The target was a bacterial SnoaL-like domain-containing protein.

Target sequence: MEQSLNEILSAKNDMVKKGQIVEATEKFFAPNVRTIDFDGTVTNGKSEMLAKMQGFAGAIAAVNGITMHHTSLNGNISFAEFTFDFDMKDGSKIFWHEILRSVWENGKIVEEQYFKS

Starting nanobody, numbered sequentially rather than by an antibody scheme: QVQLVESGGGVVQPGRSLRLSCAASGFPISSYLMGWYRQAPGKQRELVASIGSIGDVTNYADSVKGRFTISRDNSKNTMYLQMNSLKPEDTAVYYCARSRWDVKRRGLTHDYWGQGTQVTVSS

Structure prediction before any mutation:
Amino acid sequence: MEQSLNEILSAKNDMVKKGQIVEATEKFFAPNVRTIDFDGTVTNGKSEMLAKMQGFAGAIAAVNGITMHHTSLNGNISFAEFTFDFDMKDGSKIFWHEILRSVWENGKIVEEQYFKS
Amino acid sequence: QVQLVESGGGVVQPGRSLRLSCAASGFPISSYLMGWYRQAPGKQRELVASIGSIGDVTNYADSVKGRFTISRDNSKNTMYLQMNSLKPEDTAVYYCARSRWDVKRRGLTHDYWGQGTQVTVSS
Repeated sequence: MEQSLNEILSAKNDMVKKGQIVEATEKFFAPNVRTIDFDGTVTNGKSEMLAKMQGFAGAIAAVNGITMHHTSLNGNISFAEFTFDFDMKDGSKIFWHEILRSVWENGKIVEEQYFKS
Repeated sequence: QVQLVESGGGVVQPGRSLRLSCAASGFPISSYLMGWYRQAPGKQRELVASIGSIGDVTNYADSVKGRFTISRDNSKNTMYLQMNSLKPEDTAVYYCARSRWDVKRRGLTHDYWGQGTQVTVSS
């Protein structure tokens, strides 16, 4: 049974909206994924990205909100716009208005780049 | 003072097992994302396995899944790596590391490392 990429993207975005970022990474990232963060930092490989997301999830003190704004899909490239609002265990606060650009192959993300204002 | 001390490395034949230990002092091991990393000669250091601070969720590199098991004993403040069915390509210096999320970098900082323990798998 084959899901459309629209259905796969919607499922990933629903998990992110629920704060299931480690689970989304496990489910939707290709083993050889490459991610590029706000500052140009590259993470290579799903295992490294999972460790990064486990660390992030463990550092959250409170989820004040995760808001999904707009999404689009054109061919195998998607964009998703979110606002993340967290209190962190170290006392700092996160308020990120973020765009995720994802490149999909065979229902998995092979590249994802993050942008914020 | 934070310290991480690895032990349990050695020379073994292919197909054998080793158990690495990482004894931690100066902090509770249960409060951090902890991990095993390895570096073979001429290669970059790579993640082998990690264990999270929430629910002890584990994560493994594809090359070791099904053969290696990470665990920790909070009462002994010690993390372990059980390495079964060892292959020559597992030969490396193995390091334990404490990870902290760094909000400024939006990423992990490995703020403490052990000195490493050599694992050599040869016939």

Every structure and effect on binding described here is a prediction model's informed guess, and none was measured.

The first variant changed the nanobody's glycine 107 to glutamine, in CDR3, and predicted affinity rose sharply. Glycine, which has no side chain, had only grazed the target's Lys52. Glutamine reached out to hydrogen-bond with Asp37 and rest against Thr41. Elsewhere, the binder's Leu33 and Val103 picked up contacts with the target's Ala51 and Ile94, respectively. The longer side chain probably made use of polar partners that glycine could not reach, and this variant became the current lead.

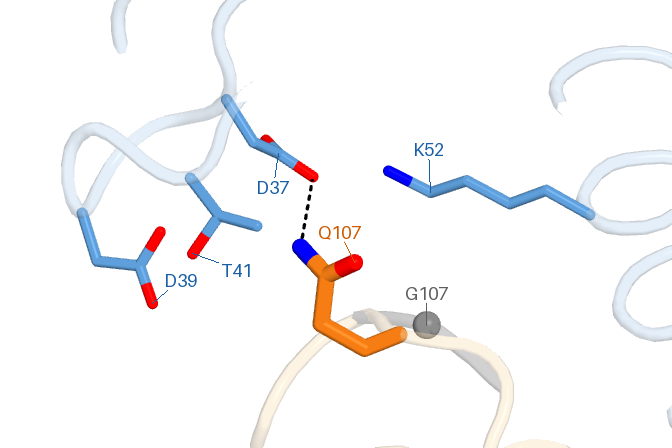
Glycine 107 to glutamine, with the old residue in gray, the new side chain in orange and the target's Asp37, Asp39, Thr41 and Lys52 in blue. In every panel, a dashed line is a polar contact in that particular model; the discussion ignores those that don't recur across predictions.

In CDR1, mutating leucine 33 to tyrosine was predicted to impair binding severely. Leucine had nestled against Ala51 and Gln54 on a target helix, but with tyrosine the nanobody could not be placed on the target with confidence. The aromatic ring may have been too large for a spot so close to the helix.

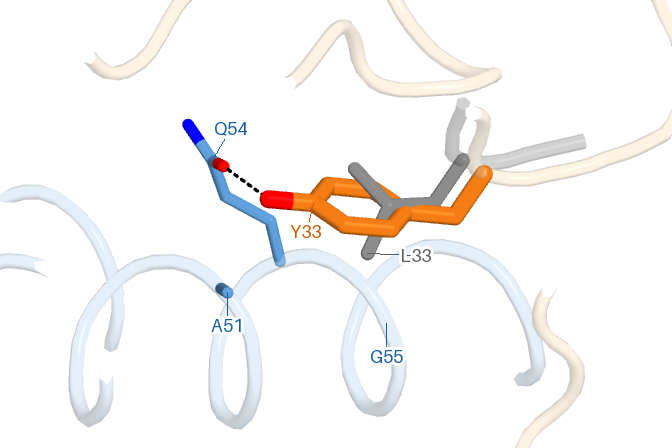
Leucine 33 to tyrosine, beside the target's Ala51, Gln54 and Gly55.

Changing arginine 106 to glutamate, in CDR3, gave a far poorer predicted binder. In the current lead, arginine lay against the target's Asp37, Phe38 and Trp96 and formed salt bridges with Asp37 and Glu98. The variant yielded no reliable model of the complex. Reversing the charge presumably turned attraction to these acidic residues into repulsion.

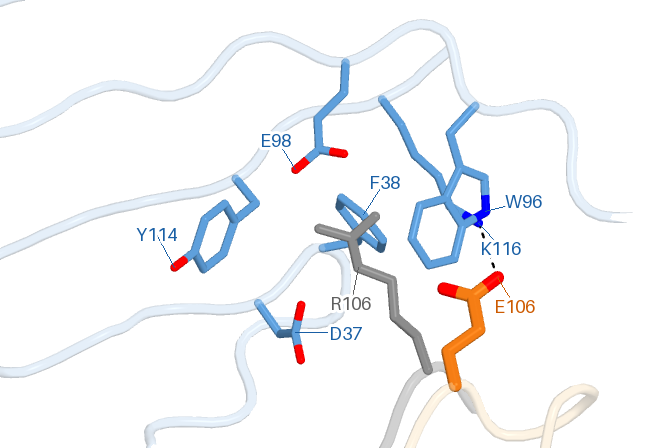
Arginine 106 to glutamate, with target residues including Asp37, Phe38, Trp96 and Glu98.

A variant carrying leucine 33 to valine underperformed the current lead in silico. Valine kept the contact with the target's Gln54 but lost Ala51, while the backbone of the binder's Tyr60 gained a hydrogen bond to the target's Ser47. One carbon shorter than leucine, valine probably filled the space against the helix less well. Leucine stayed.

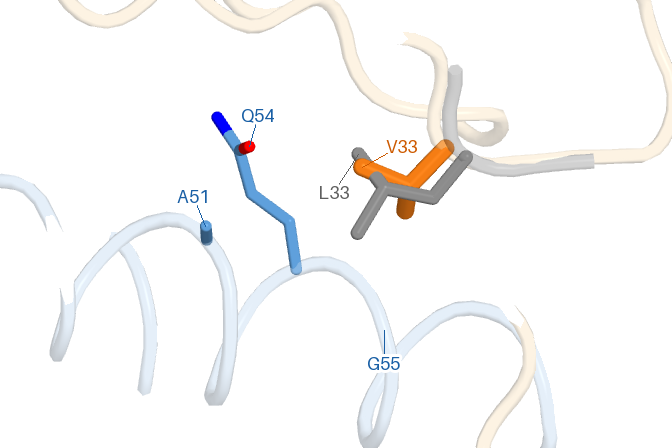
Leucine 33 to valine, near the target's Ala51, Gln54 and Gly55.

The CDR2 mutation of asparagine 59 to phenylalanine was predicted to be strongly deleterious. Asparagine had hydrogen-bonded to the backbone of the target's Ser47 and sat against Ser47 and Leu50. With phenylalanine, no convincing binding arrangement emerged. Its ring is bulkier and cannot make that hydrogen bond, and either difference could have mattered.

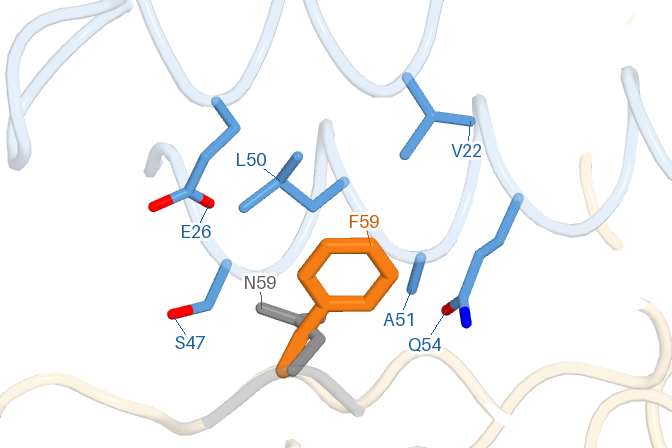
Asparagine 59 to phenylalanine, with target residues including Ser47, Leu50 and Ala51.

Also in CDR2, valine 57 to leucine was predicted to be about neutral. Both residues hydrogen-bonded to the target's Gln54 through their backbone, so exchanging one greasy side chain for another apparently offered the target nothing new. The current lead kept valine.

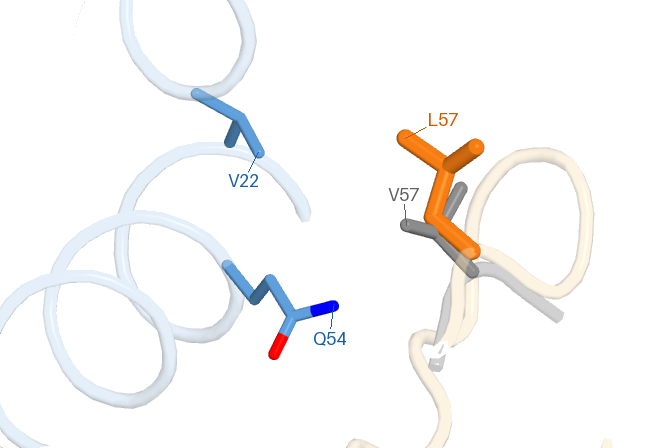
Valine 57 to leucine, beside the target's Val22 and Gln54.

With leucine 108 to methionine, in CDR3, predicted affinity fell steeply. Methionine touched the same target residues as leucine, Ala51 and Lys52. Elsewhere, however, the binder's Leu33 lost contact with Ala51 and its Gln107 lost the hydrogen bond to the target's Asp37, although its Tyr60 gained a backbone bond to Ser47. The flexible, unbranched methionine may have seated the loop less precisely, with effects that spread to other positions.

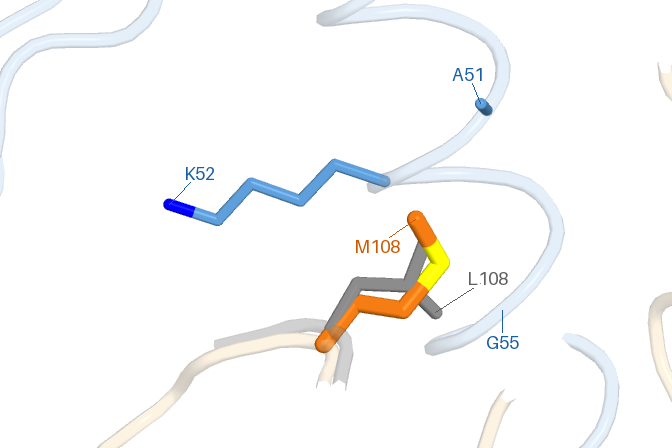
Leucine 108 to methionine, alongside the target's Ala51, Lys52 and Gly55.

Mutating arginine 106 to threonine produced a much poorer predicted binder. Threonine still touched the target's Trp96, but the packing against Asp37 and Phe38 disappeared, as did the salt bridges. The neighboring Gln107 also switched its hydrogen bond from the target's Asp37 to Thr41. Since even an uncharged replacement fared badly, arginine's reach and positive charge seemed valuable in themselves, beyond simply avoiding repulsion.

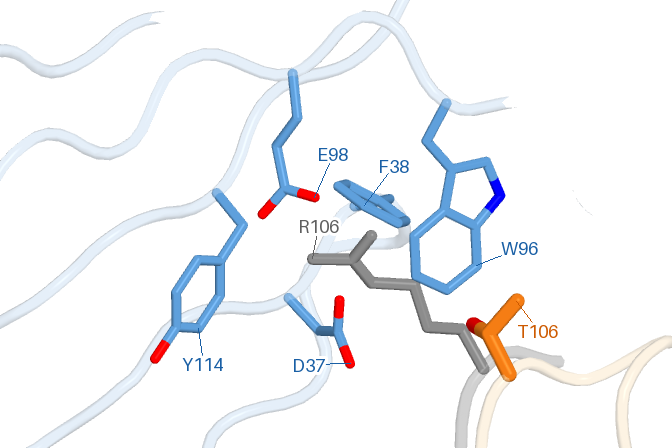
Arginine 106 to threonine, with the target's Asp37, Phe38, Trp96, Glu98 and Tyr114.

In the same loop, valine 103 to proline left predicted affinity essentially unchanged. Valine had packed against the target's Met88 and Ile94, whereas proline only brushed Asp90, Ser92, Ile94 and Trp96. Either that packing contributed little, or proline's rigid ring compensated by steadying the loop. The mutation was not carried forward.

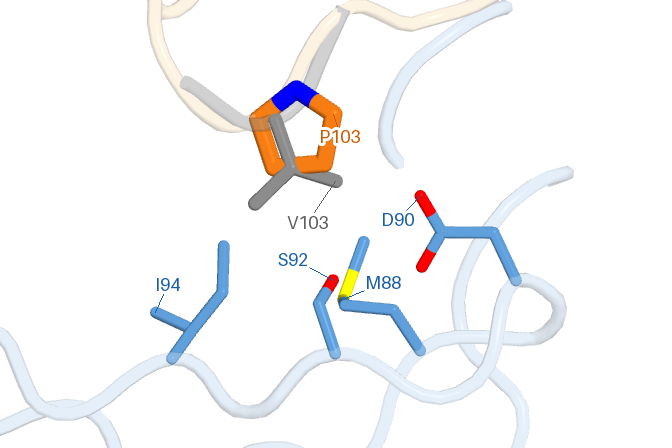
Valine 103 to proline, near the target's Met88, Asp90, Ser92 and Ile94.

Back in CDR2, valine 57 to serine was predicted to improve binding. The backbone hydrogen bond to the target's Gln54 remained, and serine's hydroxyl added a bond of its own to the same residue. Neither valine nor leucine has a side chain that can do this, which likely explained the gain. This variant, carrying both Ser57 and Gln107, became the current lead.

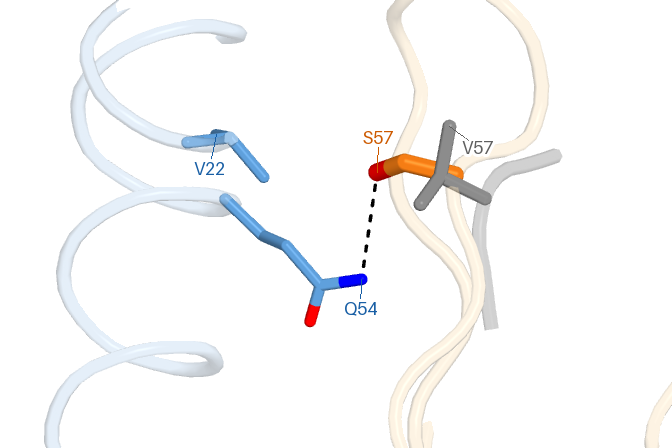
Valine 57 to serine, next to the target's Val22 and Gln54.

On that background, leucine 108 to tyrosine underperformed by a wide margin in silico. Leucine's fit against the target's Ala51 and Lys52 gave way to a complex that could not be modelled with any certainty. There was probably too little room against the helix for a long, rigid ring.

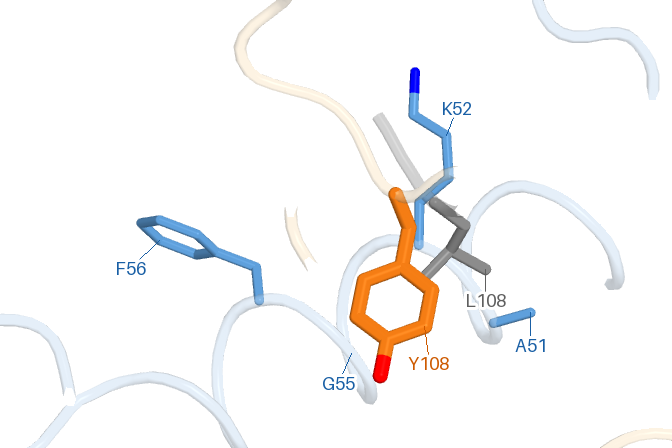
Leucine 108 to tyrosine, with the target's Ala51, Lys52, Gly55 and Phe56.

Changing leucine 108 to aspartate was predicted to be highly deleterious. Aspartate made only glancing contact with the target's Ala51, Lys52 and Gly55, and formed no salt bridge despite the nearby lysine. A short, charged side chain is costly to strip of water, and it was probably a poor substitute for leucine's nonpolar surface.

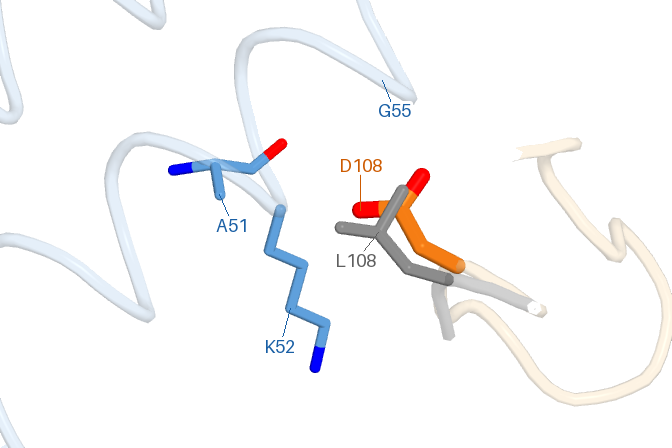
Leucine 108 to aspartate, beside the target's Ala51, Lys52 and Gly55.

When the binder's asparagine 59 was mutated to tyrosine, predicted affinity dropped far below that of the current lead. Asparagine had bonded to the backbone of the target's Ser47 and touched Leu50, while the tyrosine variant had no dependable placement on the target. Adding a hydroxyl did not rescue an aromatic ring here, suggesting that the site needed a compact side chain as well as a polar one.

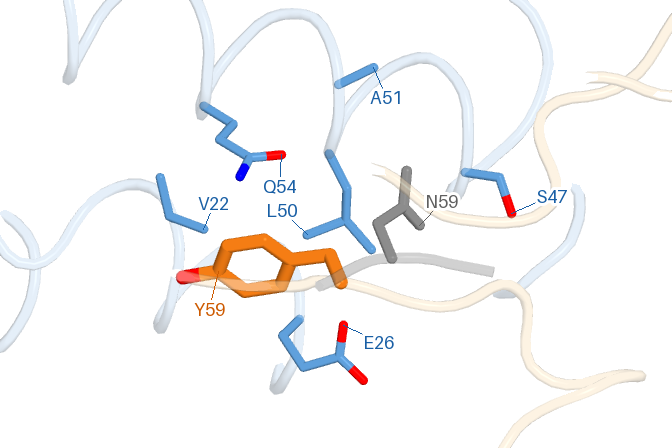
Asparagine 59 to tyrosine, with target residues including Glu26, Ser47 and Leu50.

Serine 57 to tyrosine made the nanobody a poorer predicted binder. Tyrosine kept the backbone hydrogen bond to the target's Gln54, leaned on Val22 and Gln54, and hydrogen-bonded to Glu26, but gave up serine's side-chain bond to Gln54. That bond may have been worth more than the new interactions, a reminder that extra contacts need not mean a better design. Serine was retained.

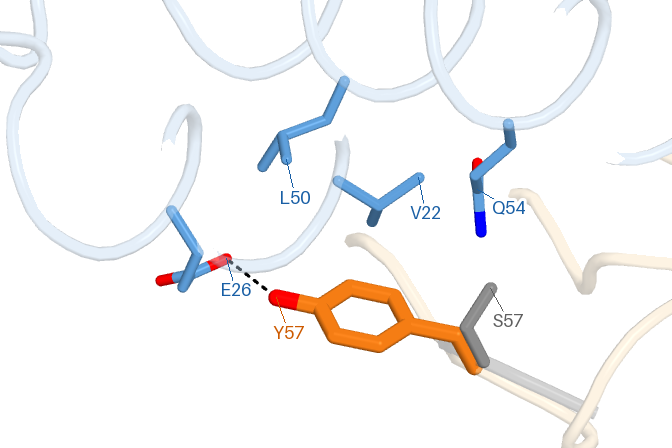
Serine 57 to tyrosine, among the target's Val22, Glu26, Leu50 and Gln54.

In CDR1, leucine 33 to isoleucine was predicted to impair binding greatly. In the current lead, leucine rested on the target's Gln54 and Gly55, and isoleucine kept both while adding Ala51, so the contacts did not explain the result. Like valine, isoleucine branches right next to the backbone, a shape that this position may have accommodated poorly.

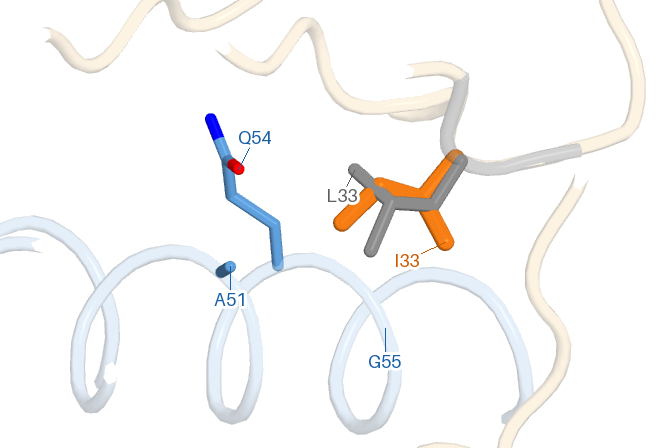
Leucine 33 to isoleucine, alongside the target's Ala51, Gln54 and Gly55.

The CDR3 variant with tryptophan 101 to phenylalanine outperformed the current lead in silico. Both rings lay against the target's Lys52, Gly55 and Phe56, but phenylalanine traded a contact with Ala59 for one with Trp96, on a target strand. The smaller ring may have settled more snugly between the helix and that aromatic side chain. The mutation was kept.

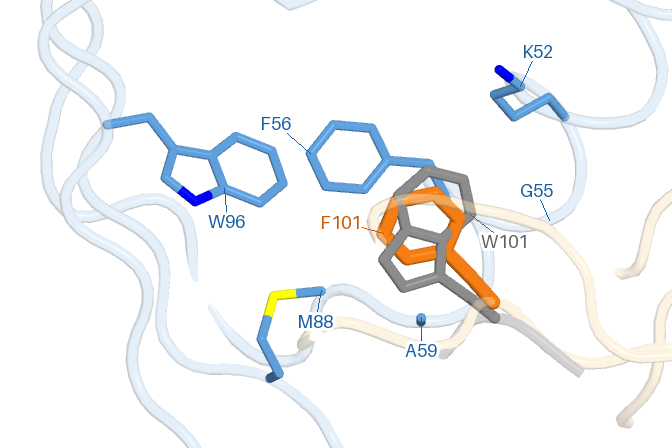
Tryptophan 101 to phenylalanine, with the target's Lys52, Gly55, Phe56, Ala59, Met88 and Trp96.

The best design overall combined glycine 107 to glutamine, valine 57 to serine and tryptophan 101 to phenylalanine. It was a far better predicted binder than the starting nanobody, and its interface was modelled with confidence.

Final sequence: QVQLVESGGGVVQPGRSLRLSCAASGFPISSYLMGWYRQAPGKQRELVASIGSIGDSTNYADSVKGRFTISRDNSKNTMYLQMNSLKPEDTAVYYCARSRFDVKRRQLTHDYWGQGTQVTVSS

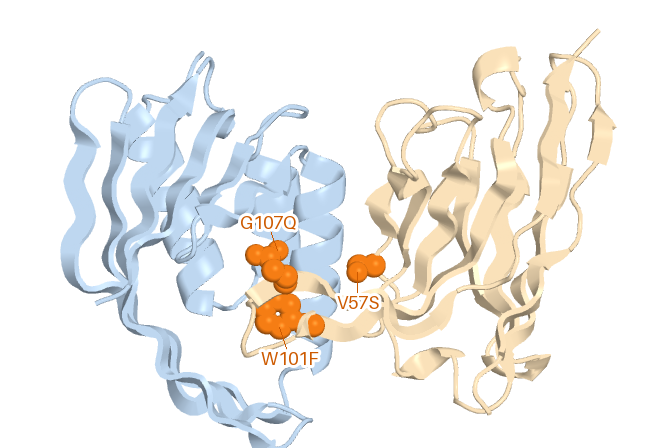
The whole final complex, with the target in pale blue, the binder in pale orange and the side chains that differ from the start as orange spheres.

Taken together, the predictions favored a binder that fitted closely along the target helix from Ser47 to Ala59 while reaching the nearby strands with CDR3. Against the helix, they favored nonpolar side chains of a particular shape: leucine at binder positions 33 and 108, and phenylalanine over tryptophan at 101. Small polar residues suited CDR2, with Ser57 bonding to the target's Gln54 and Asn59 to the backbone of its Ser47. The binder's Leu47, Ser50 and Ile54 also met this helix but were never varied.

At the target's acidic patch, the predictions favored long side chains: a positive Arg106 to pair with Asp37 and Glu98, and a polar Gln107 to hydrogen-bond with Asp37 and, in the final design, Lys52. Binder position 103 was more forgiving, accepting valine or proline. The predictions argued against tyrosine at 33, 57 or 108, aromatic rings at 59, an acidic or short residue at 106, and aspartate at 108. Even conservative replacements for the leucines, whether valine or isoleucine at 33 or methionine at 108, lowered predicted affinity.